Side-chain preferences of a nanobody against a Bacillota UPF0033 protein

The surface covered by this nanobody was mainly one helix of a UPF0033 domain-containing protein from Bacillota, with an N-terminal strand on one side and part of a second helix on the other. It mixed hydrophobic side chains with glutamates and lysines. Every structure and binding effect described here was predicted by computation, not measured.

Target sequence: MKEVDARGLSCPEPLMLTAEALKKFKEPVKVLVTEPHQKMNVEKYARDHGRKAASSETEDGFAVMIE

Starting nanobody: DVQLVESGGGLVQAGGSLRLSCAASGFTFSEHNMYWGRQAPGKGREWVSGITHDSSLTAYASSVKGRFTISRDNAKNTLYLQMNNLKPEDTALYYCARIDVDDRSHFYYWGQGTQVTVSS

Each variant was compared with the parent sequence, meaning the best design up to that point. Substitutions are always in the nanobody, and numbering runs sequentially along each chain.

V101Y, in CDR3, was predicted to be very harmful. The valine had rested against target L17, E20 and A21, with its backbone hydrogen-bonded to target K24. The tyrosine variant had no reliable pose, possibly because the ring was too large to sit so near the helix.

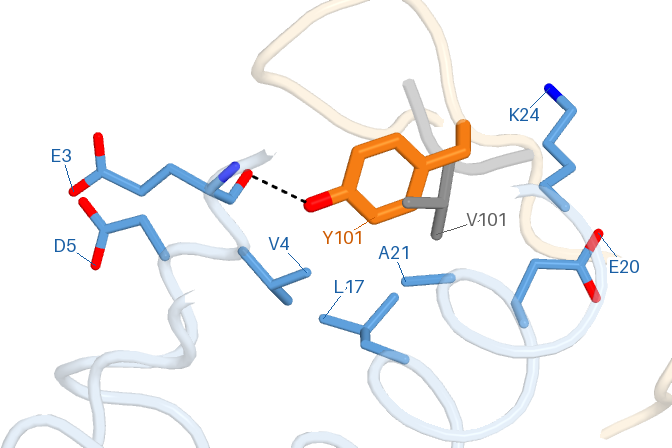
V101Y near target L17, E20, A21 and K24, with the old side chain gray, the new one orange and target residues blue. The close-ups each come from a single predicted structure, whose polar contacts are dashed; the text counts only contacts that most of the models share.

E31D+A59V+Y108K was also predicted to be very harmful. In the parent sequence, E31 made a backbone hydrogen bond to target K23, A59 touched target P12, and Y108 lay against target E13 and hydrogen-bonded to it. The variant could not be placed with confidence, and no single substitution could be blamed.

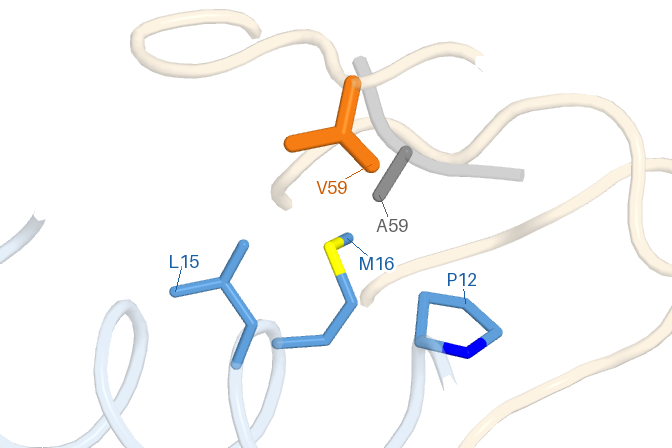
A59V beside target P12, L15 and M16.

The prediction for D100E in CDR3 was harmless, with no real gain. Aspartate had made no steady contact, whereas the longer glutamate formed a salt bridge with target K24, and nanobody I99 gained contact with target E20. Exposed salt bridges often barely repay the cost of displacing water, which may explain why the parent sequence stayed.

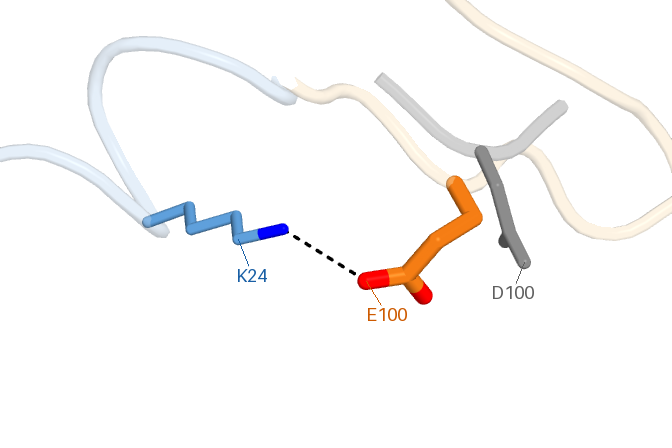
D100E with target K24.

R104N was predicted to be harmful. This CDR3 arginine had paired backbone to backbone with target E3 on the strand and also leaned against it. Asparagine left the pose uncertain, perhaps because a longer or positive side chain better suited that glutamate.

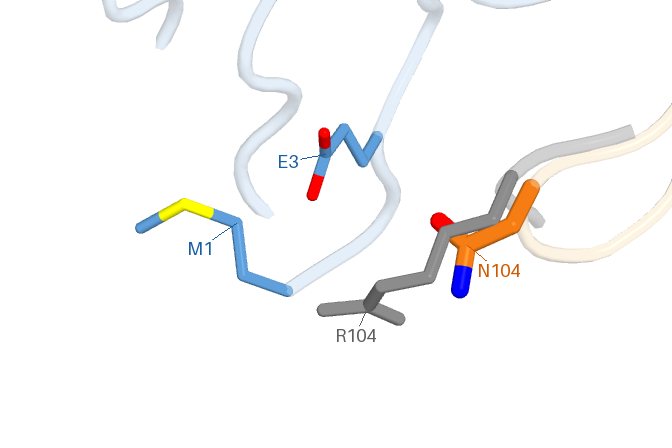
R104N near target M1 and E3.

H53F in CDR2 came out as harmless in the prediction, but was not kept. Both rings lay against target K23, suggesting that either could cover the lysine's hydrocarbon stem.

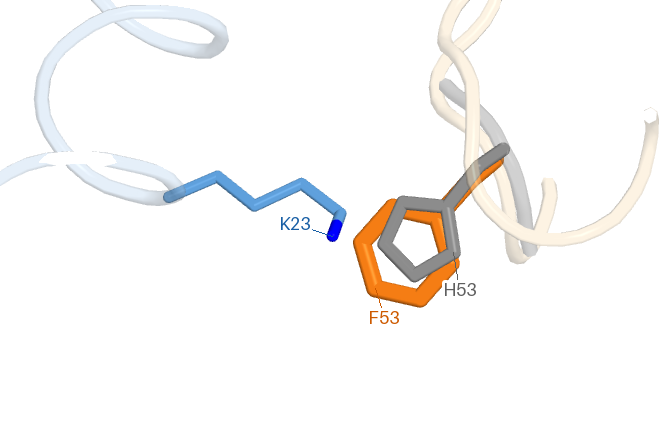
H53F beside target K23.

I51Y, also in CDR2, was predicted to be helpful and entered the parent sequence. Isoleucine had only grazed target M16, and tyrosine had no steady target contact at all. Elsewhere, nanobody S56 gained a hydrogen bond to target H49, and I99 met target E20. The benefit may therefore have been indirect, through the positioning of the loops.

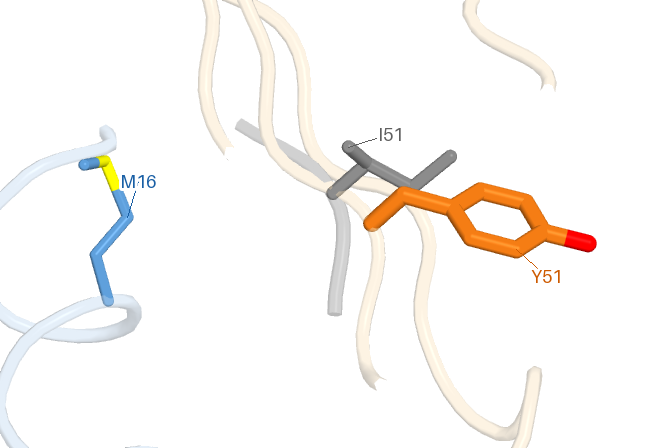
I51Y with target M16.

Together, I99T+D100E+D103A were predicted to be severely harmful. I99 had covered target L17 and E20, while D103 touched target K2 and hydrogen-bonded to the backbone of target E3. No dependable pose remained. Since D100E alone had been tolerated earlier, suspicion fell on the other two substitutions, without separating them.

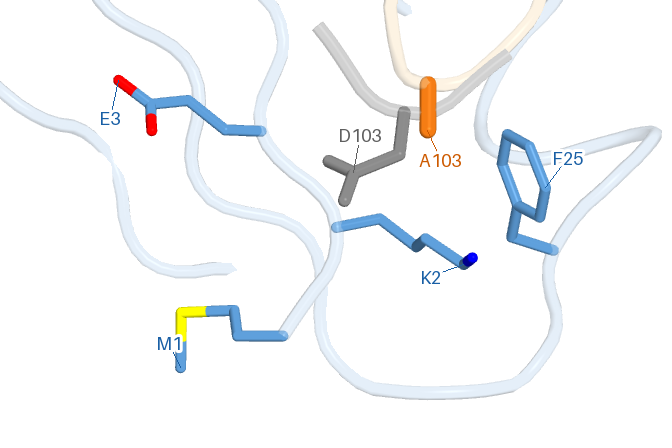
D103A near target K2, E3 and F25.

L57W was predicted to be helpful and was carried forward. The CDR2 leucine had contacted target L15 and Y45. Tryptophan kept both and added target M16 and A19, while nanobody A59 regained contact with target P12. The broad indole probably covered this hydrophobic patch between the helices more completely.

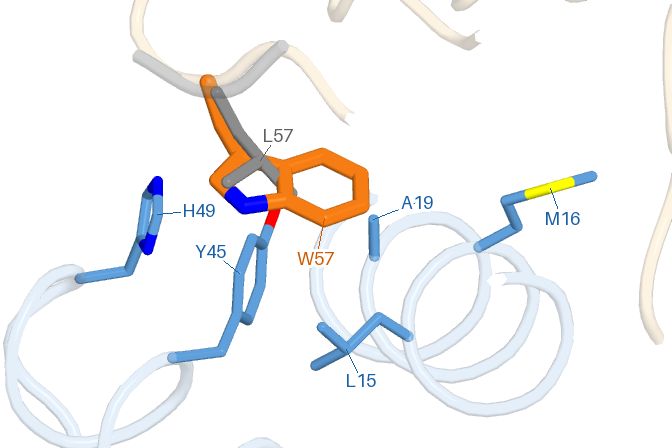
L57W among target L15, M16, A19 and Y45.

A strongly harmful effect was predicted for N33Y+S56G+Y108T. Each original residue had supplied a hydrogen bond: N33 to target E20, S56 to target H49, and Y108 to target E13. The variant had no trustworthy pose. Disturbing several polar contacts at once was a plausible cause, though their shares were unresolved.

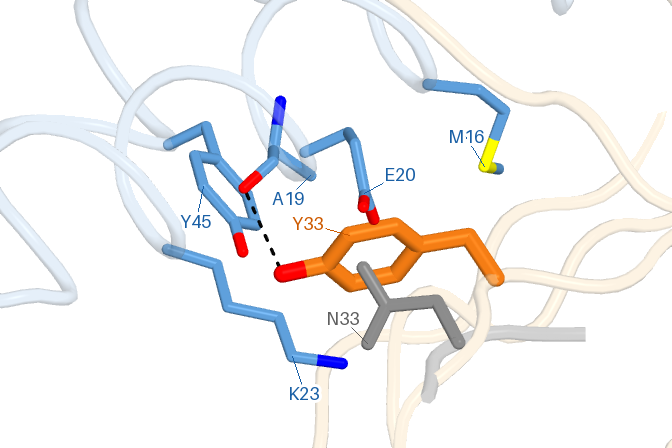
N33Y near target M16, A19, E20 and K23.

V101K was predicted to be very harmful. Valine had fitted against target E20 and A21 and made a backbone hydrogen bond to target K24, whereas lysine gave no convincing pose. Repulsion from target K24 was possible, but uncharged tyrosine had also fared badly here, so a need for a compact side chain explained both more simply.

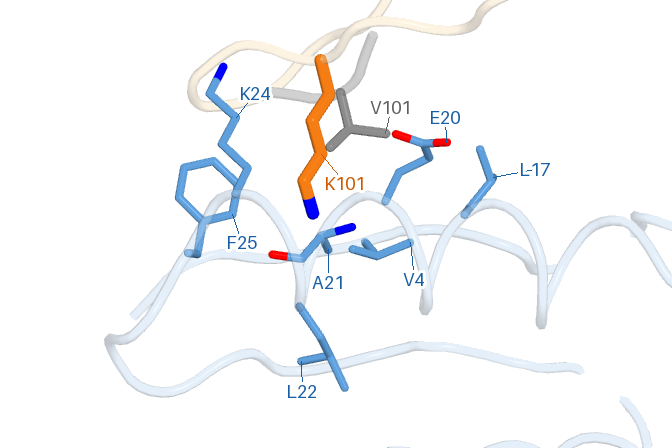
V101K laid onto the parent sequence's pose, near target E20, A21 and K24.

Y35F in CDR1 was predicted to be highly harmful. Tyrosine had touched target M16 and E20 and hydrogen-bonded to the latter, but phenylalanine kept only the methionine contact. Nanobody N33 also lost its packing against target E20, and W47 and W57 lost theirs against target M16. Although I99 gained contact with target L17, D100 now sat near the like charge of target E20. A single hydroxyl seemed to organize much of the interface.

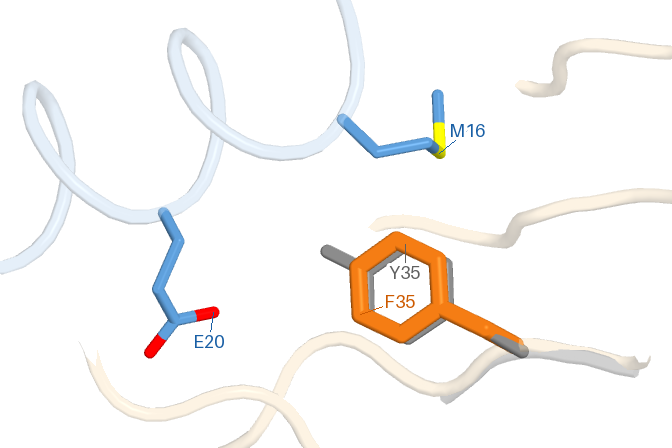
Y35F with target M16 and E20.

For I99Y in CDR3, the prediction was again very harmful. Isoleucine had rested on target E20, and with tyrosine the complex could not be modelled reliably. The ring may have crowded the central helix.

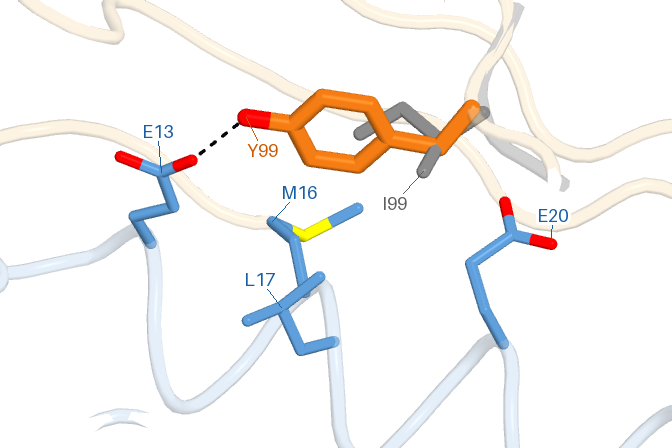
I99Y near target M16, L17 and E20.

W57L+D103A+R104N was predicted to be strongly harmful. Of tryptophan's contacts, leucine retained only target Y45. A103 merely brushed the target, lacking aspartate's hydrogen bond to the backbone of target E3. N104 still hydrogen-bonded to that backbone but lost arginine's packing and salt bridge with the same glutamate. Contacts from A59 to target P12 and from V101 to target A21 also disappeared. Both flanks apparently loosened, with no one substitution isolated as the cause.

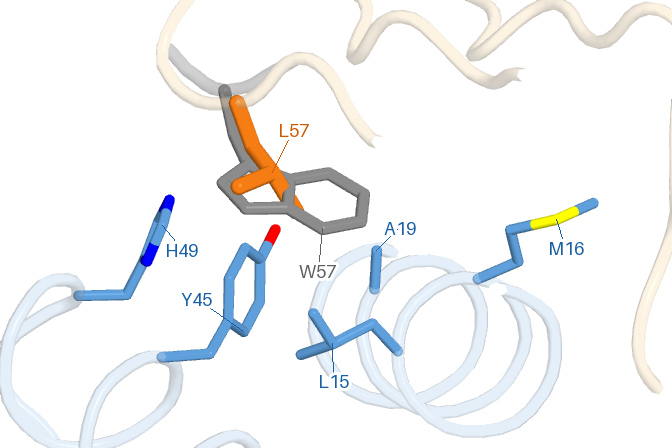
W57L among target L15, M16, A19 and Y45.

D100E+R104K+H106K was predicted to be helpful, and all three CDR3 substitutions joined the parent sequence. E100 only grazed target K24, where aspartate had made no steady contact. K104 kept the backbone pairing and packing with target E3, though not the salt bridge, and K106 lay on target L17 as histidine had. These contacts did not explain the gain or assign it to one substitution.

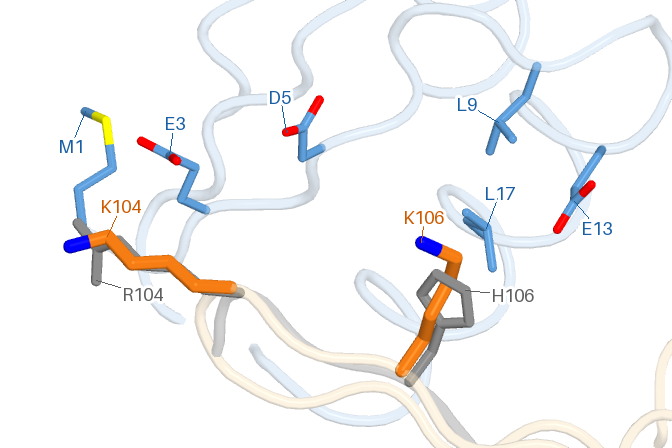
H106K and R104K near target E3, D5, E13 and L17.

D102W was predicted to be harmless, leaving the parent sequence unchanged. The CDR3 aspartate's salt bridge with target K24 gave way to glancing contacts with target E3, K24 and F25. Nanobody E100 took over the salt bridge, which may have offset the loss.

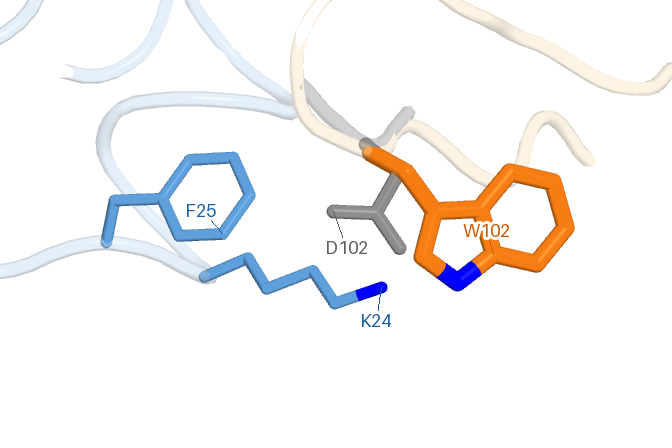
D102W beside target K24 and F25.

N33V in CDR1 was predicted to be harmful. Asparagine had touched target E20 and hydrogen-bonded to it. Valine contacted target M16, A19 and E20 and made a backbone hydrogen bond to the glutamate, while nanobody E31, H32 and T52 picked up contacts too. However, Y35 lost its hold on target E20, and E31 lost its backbone bond to target K23. The added contacts apparently did not make up for those losses.

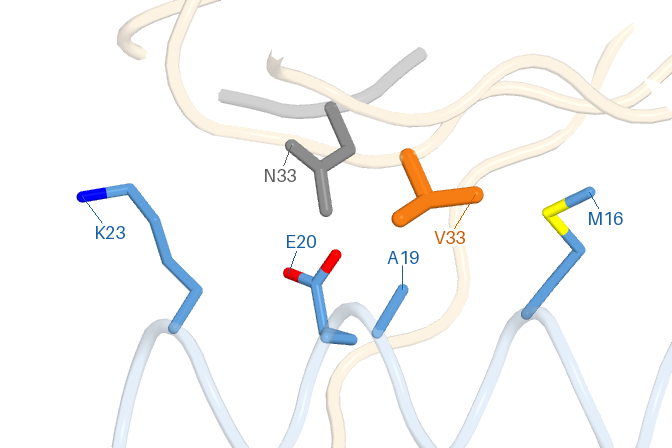
N33V near target M16, A19, E20 and K23.

E31Y, also in CDR1, was predicted to be very harmful. Its backbone hydrogen bond to target K23 survived, but nanobody D102 lost the salt bridge with target K24. The local contacts did not account for so large an effect.

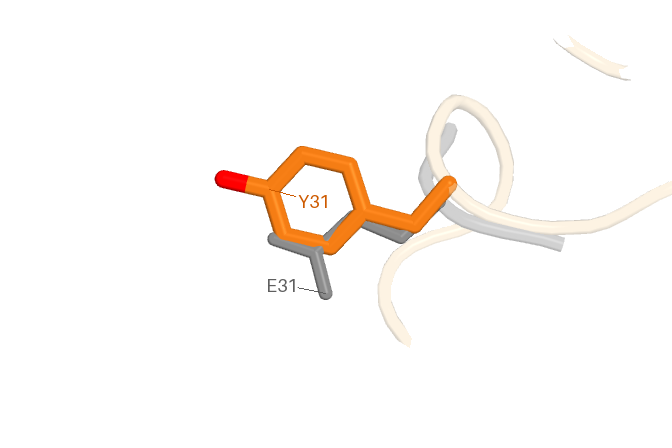
E31Y, with no target residue close enough to be drawn.

The best design overall carried I51Y+L57W+D100E+R104K+H106K. It was predicted to be far better than the starting nanobody, although its modelled interface was only moderately confident.

Final nanobody: DVQLVESGGGLVQAGGSLRLSCAASGFTFSEHNMYWGRQAPGKGREWVSGYTHDSSWTAYASSVKGRFTISRDNAKNTLYLQMNNLKPEDTALYYCARIEVDDKSKFYYWGQGTQVTVSS

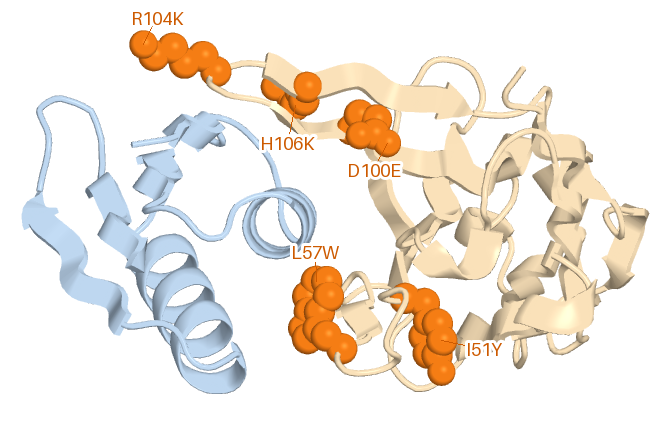
The final complex, with the target pale blue, the nanobody pale orange and side chains that differ from the start as orange spheres.

At the center of this site, the predictions favored hydrogen-bond donors for target E20, especially Y35 and also N33, with compact hydrophobic residues at nanobody positions 99 and 101. On one flank they favored tryptophan at 57 over target L15, M16, A19 and Y45, along with tyrosine at 51, which seemed to act indirectly. On the other they favored a long, positive residue at 104, paired through its backbone with target E3. The best design also retained D103 against the strand, W47 and Y108 on target E13, and an acidic partner for target K24, although their individual worth was not established.

Nanobody positions 53 and 102 tolerated the aromatic replacements tried. The predictions argued against long or bulky residues at 101, tyrosine at 31 or 99, valine at 33, asparagine at 104, and removal of the Y35 hydroxyl.